# Substitutions in a minibinder against an Asgard tRNA methyltransferase

The surface this binder covers on tRNA (cytidine(56)-2'-O)-methyltransferase, from the Asgard group, is a patch of proline, leucine, isoleucine and phenylalanine side chains, bordered by lysines, an arginine and exposed loop backbone. The binder is a helical miniprotein of 66 residues. All structures and effects here come from computation rather than experiment.

Target sequence: MVLAVLRLLHRIIRDKRMTTHLALTARAFGASSFFYSGDHDGGVEESINDVALEWGGVFNVEYLEKPSNFIKEWKKKGGIIIHLTMYGIELSNFIESMRNMLDKDLLVVVGGAKVPGFIYQLANYNVAIGHQPHSEIAALSVFLDNLSKGEARKKKHSDAKINIVPTERGKQAEANRK

Starting binder: KKLTRKQALKLFKKLFPEFADDIEFIQAQFNKYAPNEKLFDLKDIKKVFFGDPDQDSEELEELFNQ

Predicted starting complex, target first:
Amino acid sequence: MVLAVLRLLHRIIRDKRMTTHLALTARAFGASSFFYSGDHDGGVEESINDVALEWGGVFNVEYLEKPSNFIKEWKKKGGIIIHLTMYGIELSNFIESMRNMLDKDLLVVVGGAKVPGFIYQLANYNVAIGHQPHSEIAALSVFLDNLSKGEARKKKHSDAKINIVPTERGKQAEANRK
Amino acid sequence: KKLTRKQALKLFKKLFPEFADDIEFIQAQFNKYAPNEKLFDLKDIKKVFFGDPDQDSEELEELFNQ
């Protein structure tokens, strides 16, 4: 099963931090790929790739010029499109159905700004993380963590150049020997 | 201020460049939400673009008023 995230409507002037943080969240919570559309942003790609090199694992970041073509192709291959939106069906009413789809490739779509209404029709599922305003990062984090039952965020990477040493008080990290 | 459908489609492409080639989807939205309208005010445009005539979108409002 492939788990990927697609961020729509990236604008290079205003969204660098948000898009970077969404990608890092996707990586930390078990996605293997992060796609984005809107403005092509080499700086965001470089930032994400630098994190993957230092903290390990394999993680793909890719710009999509035509995101609807990518979404349609994902569906044609039997994959599932999940659009995270506060207007959707609340996660608790959906999560069991989703866990039964883990044999399929999942593309989790986040819109950034206001997405065109046809994205709601193009998605297989429109899912809300509660119906209160919060952030796309919070929505993505909660969704992915529930999908893996908290297991994905515990993954370690043997090729990491740095590892956190958990401690009750303070900061401790180790460099991995090359 | 009101726009023709052609002007509204041009506005859509400016607002959503990554969806500029998805004209069939936005034409379907016009047919669904404004089948009898020839001219579109801002609320009409919001209804067609977002499915909500009251959608808060500063970017759309700025482009509409150009």

At the start, binder Phe12, Phe16, Phe19 and Phe25 cover the patch around target Pro116 and Phe118. Binder Glu18 and Asp21 form salt bridges with target Arg11 and Lys66, respectively. Each variant is built on and compared with the current lead, initially this design.

## 1. F19V/D21Y

In the F19V/D21Y variant, the binder's predicted hold on the target is far weaker. The binder loop gives up both the Phe19 ring, which lies against target Leu8, Pro67, Pro116, Phe118 and Ile119, and the charge that pairs with target Lys66. The variant cannot be placed reliably, so its new contacts are unknown.

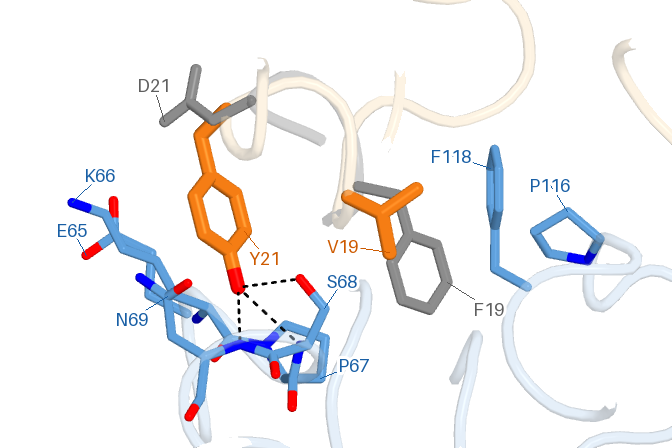
F19V/D21Y near target Lys66, Pro67 and Phe118, with old side chains gray, new ones orange and target residues blue. Each close-up shows one of several predicted models, with close polar atoms joined by dashes; some don't hold up in repeat predictions, and the text doesn't count them.

## 2. F16Y

What F16Y produces is tighter predicted binding, and it becomes the current lead. This loop ring still rests on target Leu9 and Pro116, while the added hydroxyl hydrogen-bonds to the backbone of target Lys114. That bond plausibly explains the gain, even though binder Glu18 loses its bonds to target Leu9 and Ser37.

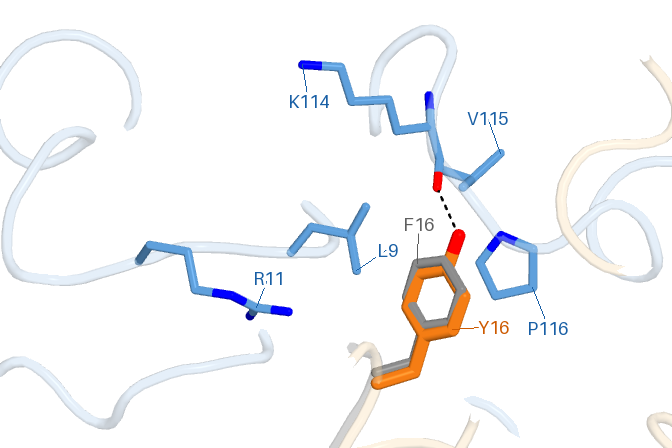
F16Y beside target Leu9, Lys114 and Pro116.

## 3. F19M/Q29I

For F19M/Q29I, the computed verdict is strongly detrimental. Binder Met19 keeps most of the ring's partners but misses target Ile119. In helix 2, binder Ile29 drops the glutamine's contacts with target Gly117 and Phe118. Either loss of packing could contribute.

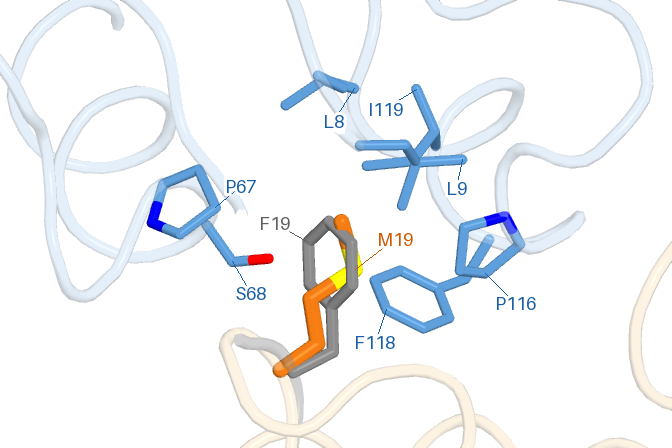
F19M among target Pro67, Phe118 and Ile119.

## 4. Q29E

If Q29E goes ahead, the current lead is expected to be roughly matched, so it stays. Binder Gln29 lies against target Gly117 and Phe118, whereas glutamate only grazes Phe118 and Gln121. The glutamine's packing seems dispensable.

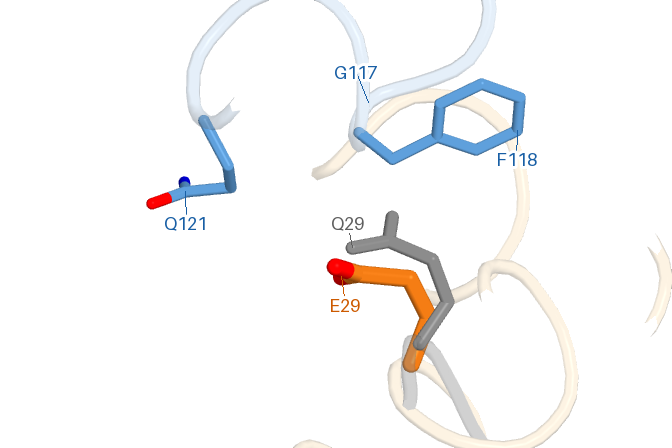
Q29E beside target Gly117, Phe118 and Gln121.

## 5. E24D

Where E24D is made, predicted affinity is preserved, and the substitution is not kept. Neither acid at this helix 2 position makes lasting contact with the target, so shortening it presumably matters little.

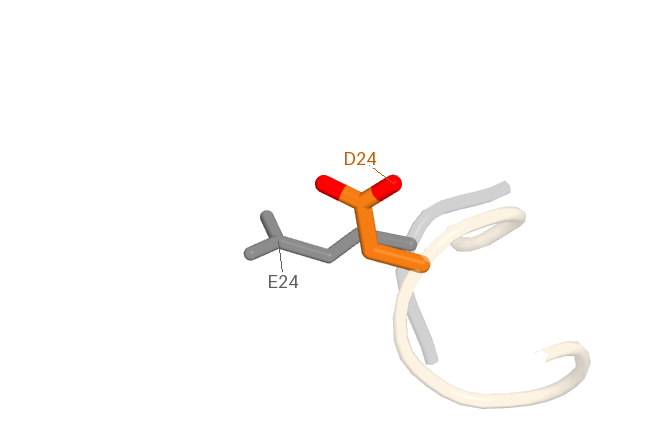
E24D, with no target residue close enough to draw.

## 6. F25L/Q29E

F25L/Q29E is predicted to be affinity-enhancing and becomes the current lead, retaining F16Y. In helix 2, binder Leu25 keeps the phenylalanine's contacts with target Phe118 and Leu122 but leaves Lys72, while binder Glu29 rests on target Phe118. Since Q29E alone is neutral, F25L probably supplies the gain, alone or in combination. A smaller aliphatic group may fit this spot more comfortably.

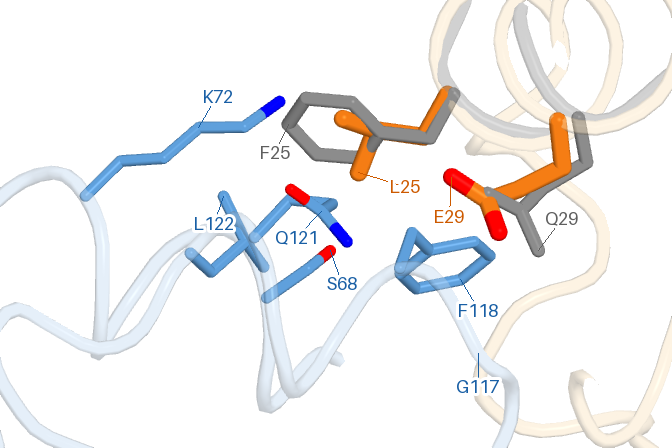
F25L/Q29E near target Lys72, Phe118 and Leu122.

## 7. E18F

In the E18F variant, the modelled hold on the target is weaker. Binder Glu18 pairs with target Arg11 and touches Gly38 and Pro67, but phenylalanine keeps only Gly38. The backbone bond from binder Leu15 to target Arg11 also disappears, suggesting that the acid helps organize this edge of the interface.

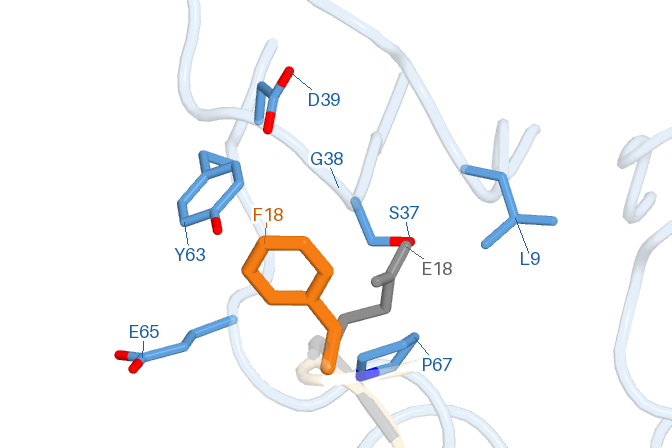
E18F near target Ser37, Gly38 and Pro67.

## 8. E24D

What E24D produces on the updated lead is essentially unaltered predicted binding. Binder position 24 again has no stable partner on the target with either side chain, and the glutamate stays.

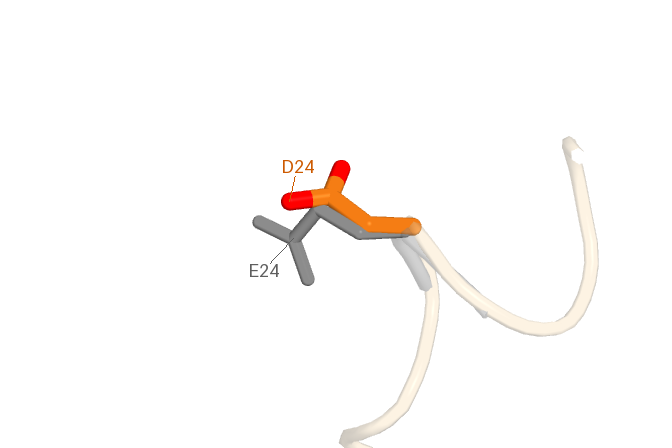
E24D, with no target residue within drawing range.

## 9. F12D

The computed verdict on F12D is detrimental. From helix 1, binder Phe12 covers target Pro116 and Phe118, while aspartate holds neither. A short, charged side chain is a poor partner for these nonpolar rings, which likely accounts for the loss.

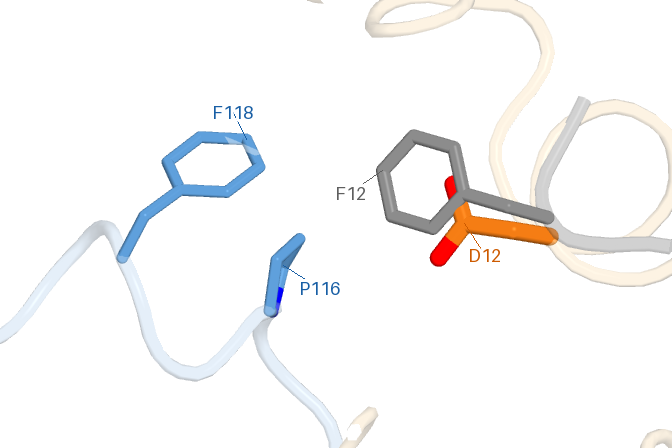
F12D opposite target Pro116 and Phe118.

## 10. F49H/S57W

If F49H/S57W goes ahead, the current lead is predicted to remain much the better binder. In helix 3, binder His49 preserves the backbone-to-backbone bond with target Gly117. Binder Trp57, in a loop, leans on target Lys114, which serine only brushes, and binder Gln55 loses target Ala113 and Lys114. With new hydrogen bonds appearing elsewhere, the contacts do not explain so large a drop.

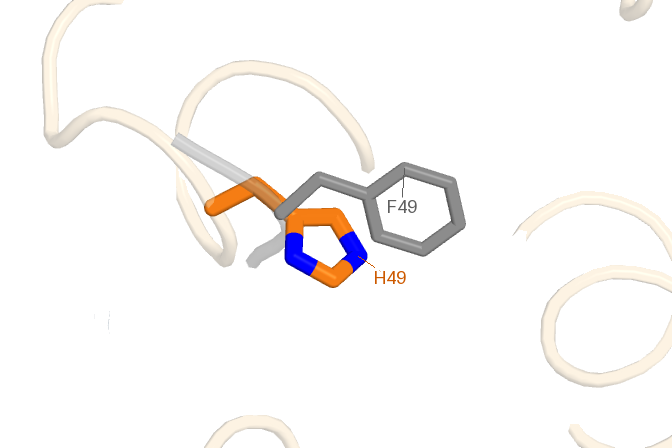
F49H, with no target residue near enough to show.

## 11. E18Y/F50M

Where E18Y/F50M is made, predicted affinity falls sharply. Binder Tyr18 hydrogen-bonds to target Asp39 but gives up the Arg11 salt bridge. In helix 3, binder Met50 loses the phenylalanine's contact with target Lys114. The hydrogen bonds from binder Leu15 and Tyr16 go too, so the damage appears spread over several anchors.

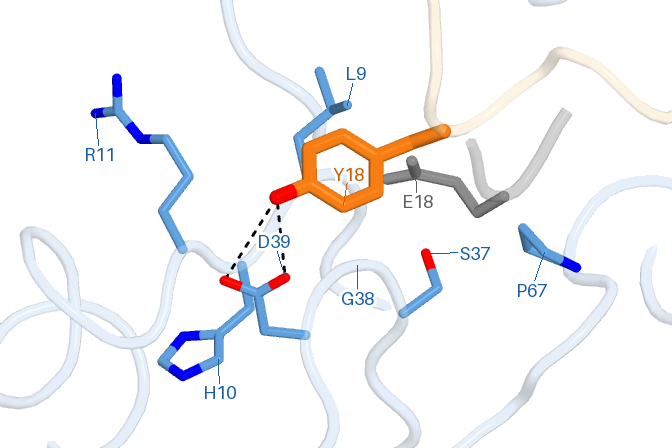
E18Y near target Arg11, Gly38 and Asp39.

## 12. Y16R/L25S

Y16R/L25S is classed as affinity-reducing in the predictions. Binder Arg16 still bonds to the backbone of target Lys114, but it leaves Pro116 and brings positive charge close to target Arg11, whose salt bridge with binder Glu18 breaks. Binder Ser25 keeps target Phe118 but loses Leu122. Repulsion and reduced packing could both matter.

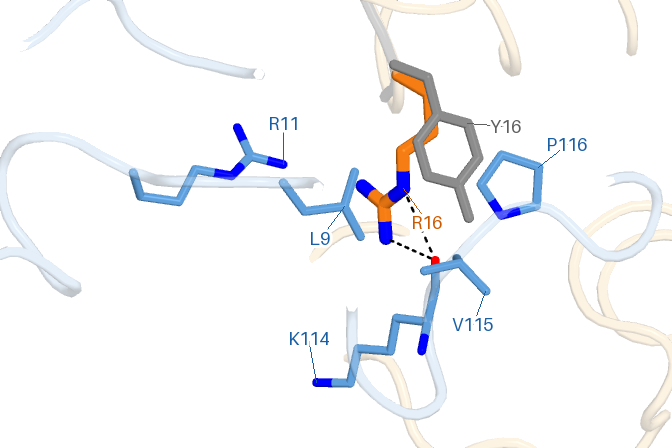
Y16R beside target Arg11, Lys114 and Pro116.

## 13. F19S/F50M

In the F19S/F50M variant, the binder's hold is predicted to be weaker. Binder Ser19 barely reaches the patch that phenylalanine fills, while binder Met50 this time maintains contact with target Lys114. The missing ring at binder position 19 is the likelier cause, though the pair does not isolate it.

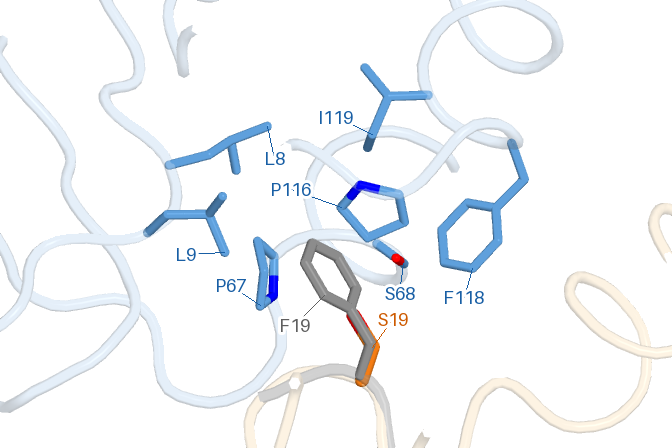
F19S facing target Ser68, Pro116 and Phe118.

## 14. F19M/K32I

What F19M/K32I produces is weaker predicted binding. Binder Met19 retains target Pro67, Pro116 and Phe118 but loses Ser68 and Ile119. In helix 2, binder Ile32 gives up only a glancing contact with target Gln121. A flexible methionine may fill the site less fully than a ring, although F19M is never tested alone.

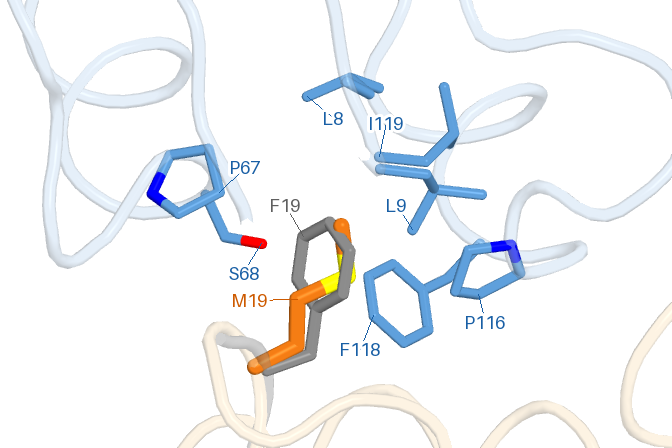
F19M near target Pro67, Ser68 and Ile119.

## 15. I23D

For I23D, the computed verdict is inconsequential, and the current lead stays. Neither side chain at this helix 2 position steadily engages the target. Binder Glu18 regains hydrogen bonds to target Leu9 and Ser37 without evident benefit, so extra bonds need not mean a better design.

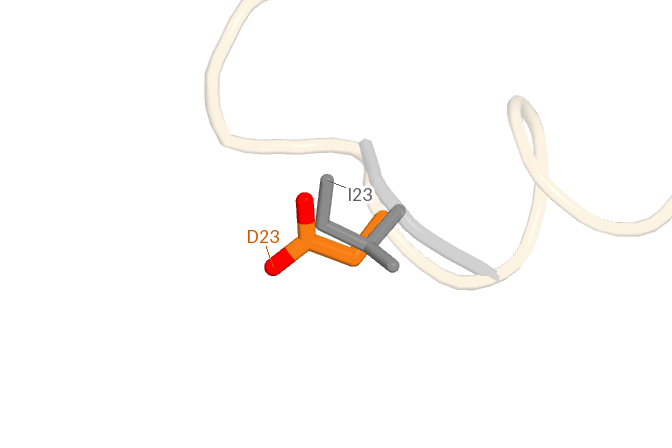
I23D, with no target residue close enough to appear.

## 16. L25V

If L25V goes ahead, the current lead is expected to be matched as a binder, so leucine is retained. Binder Val25 touches target Phe118 but no longer Leu122, and binder Phe12 and Glu29 slip off target Phe118. A smaller aliphatic residue seems adequate here, though the contacts do not show why these losses are tolerated.

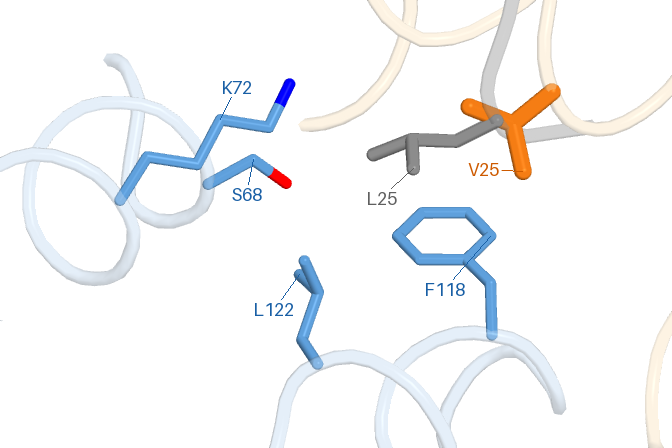
L25V near target Phe118 and Leu122.

## 17. L15W/Y16L

Where L15W/Y16L is made, modelled affinity declines. In helix 1, binder Trp15 loses the leucine's backbone bond to target Arg11. Binder Leu16 still covers target Leu9 and Pro116 but has no hydroxyl for the Lys114 backbone. Either missing bond could contribute.

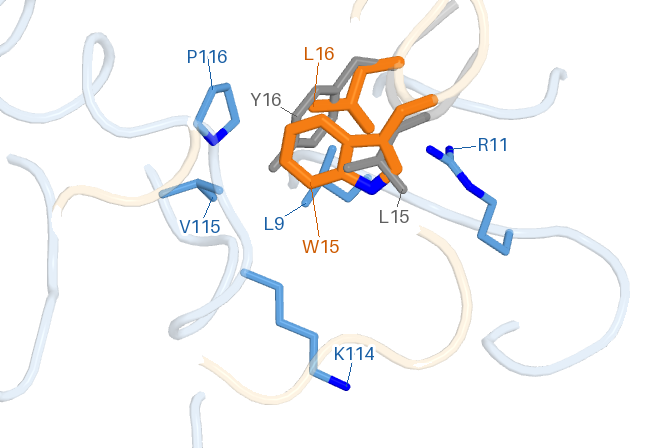
L15W/Y16L beside target Leu9, Arg11, Lys114 and Pro116.

## The best design and what this target wants

The best design is variant 6, carrying F16Y/F25L/Q29E. It is predicted to bind better than the start, and its interface is modelled with confidence.

Final binder: KKLTRKQALKLFKKLYPEFADDIELIQAEFNKYAPNEKLFDLKDIKKVFFGDPDQDSEELEELFNQ

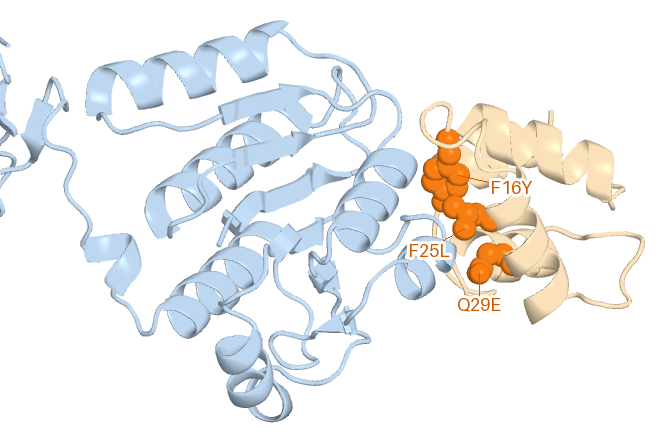
The final complex, with the target pale blue, the binder pale orange and the F16Y/F25L/Q29E side chains as orange spheres.

The predictions favor hydrophobic cover over target Pro116 and Phe118, with phenylalanine at binder positions 12 and 19 and leucine or valine at 25. The evidence for position 19 comes only from paired substitutions. At the rim, they favor binder Tyr16, which combines packing with a bond to the target Lys114 backbone, and binder Glu18 opposite target Arg11.

Binder Leu15, Asp21, Phe49 and Phe50 add contacts that look worth preserving, although none is changed alone. Binder positions 23 and 24 tolerate aspartate, and 29 accepts glutamine or glutamate. On the binder, the predictions argue against aspartate at 12 and aromatics at 18 and, less directly, against removing the ring at 19 or placing positive charge at 16, beside target Arg11.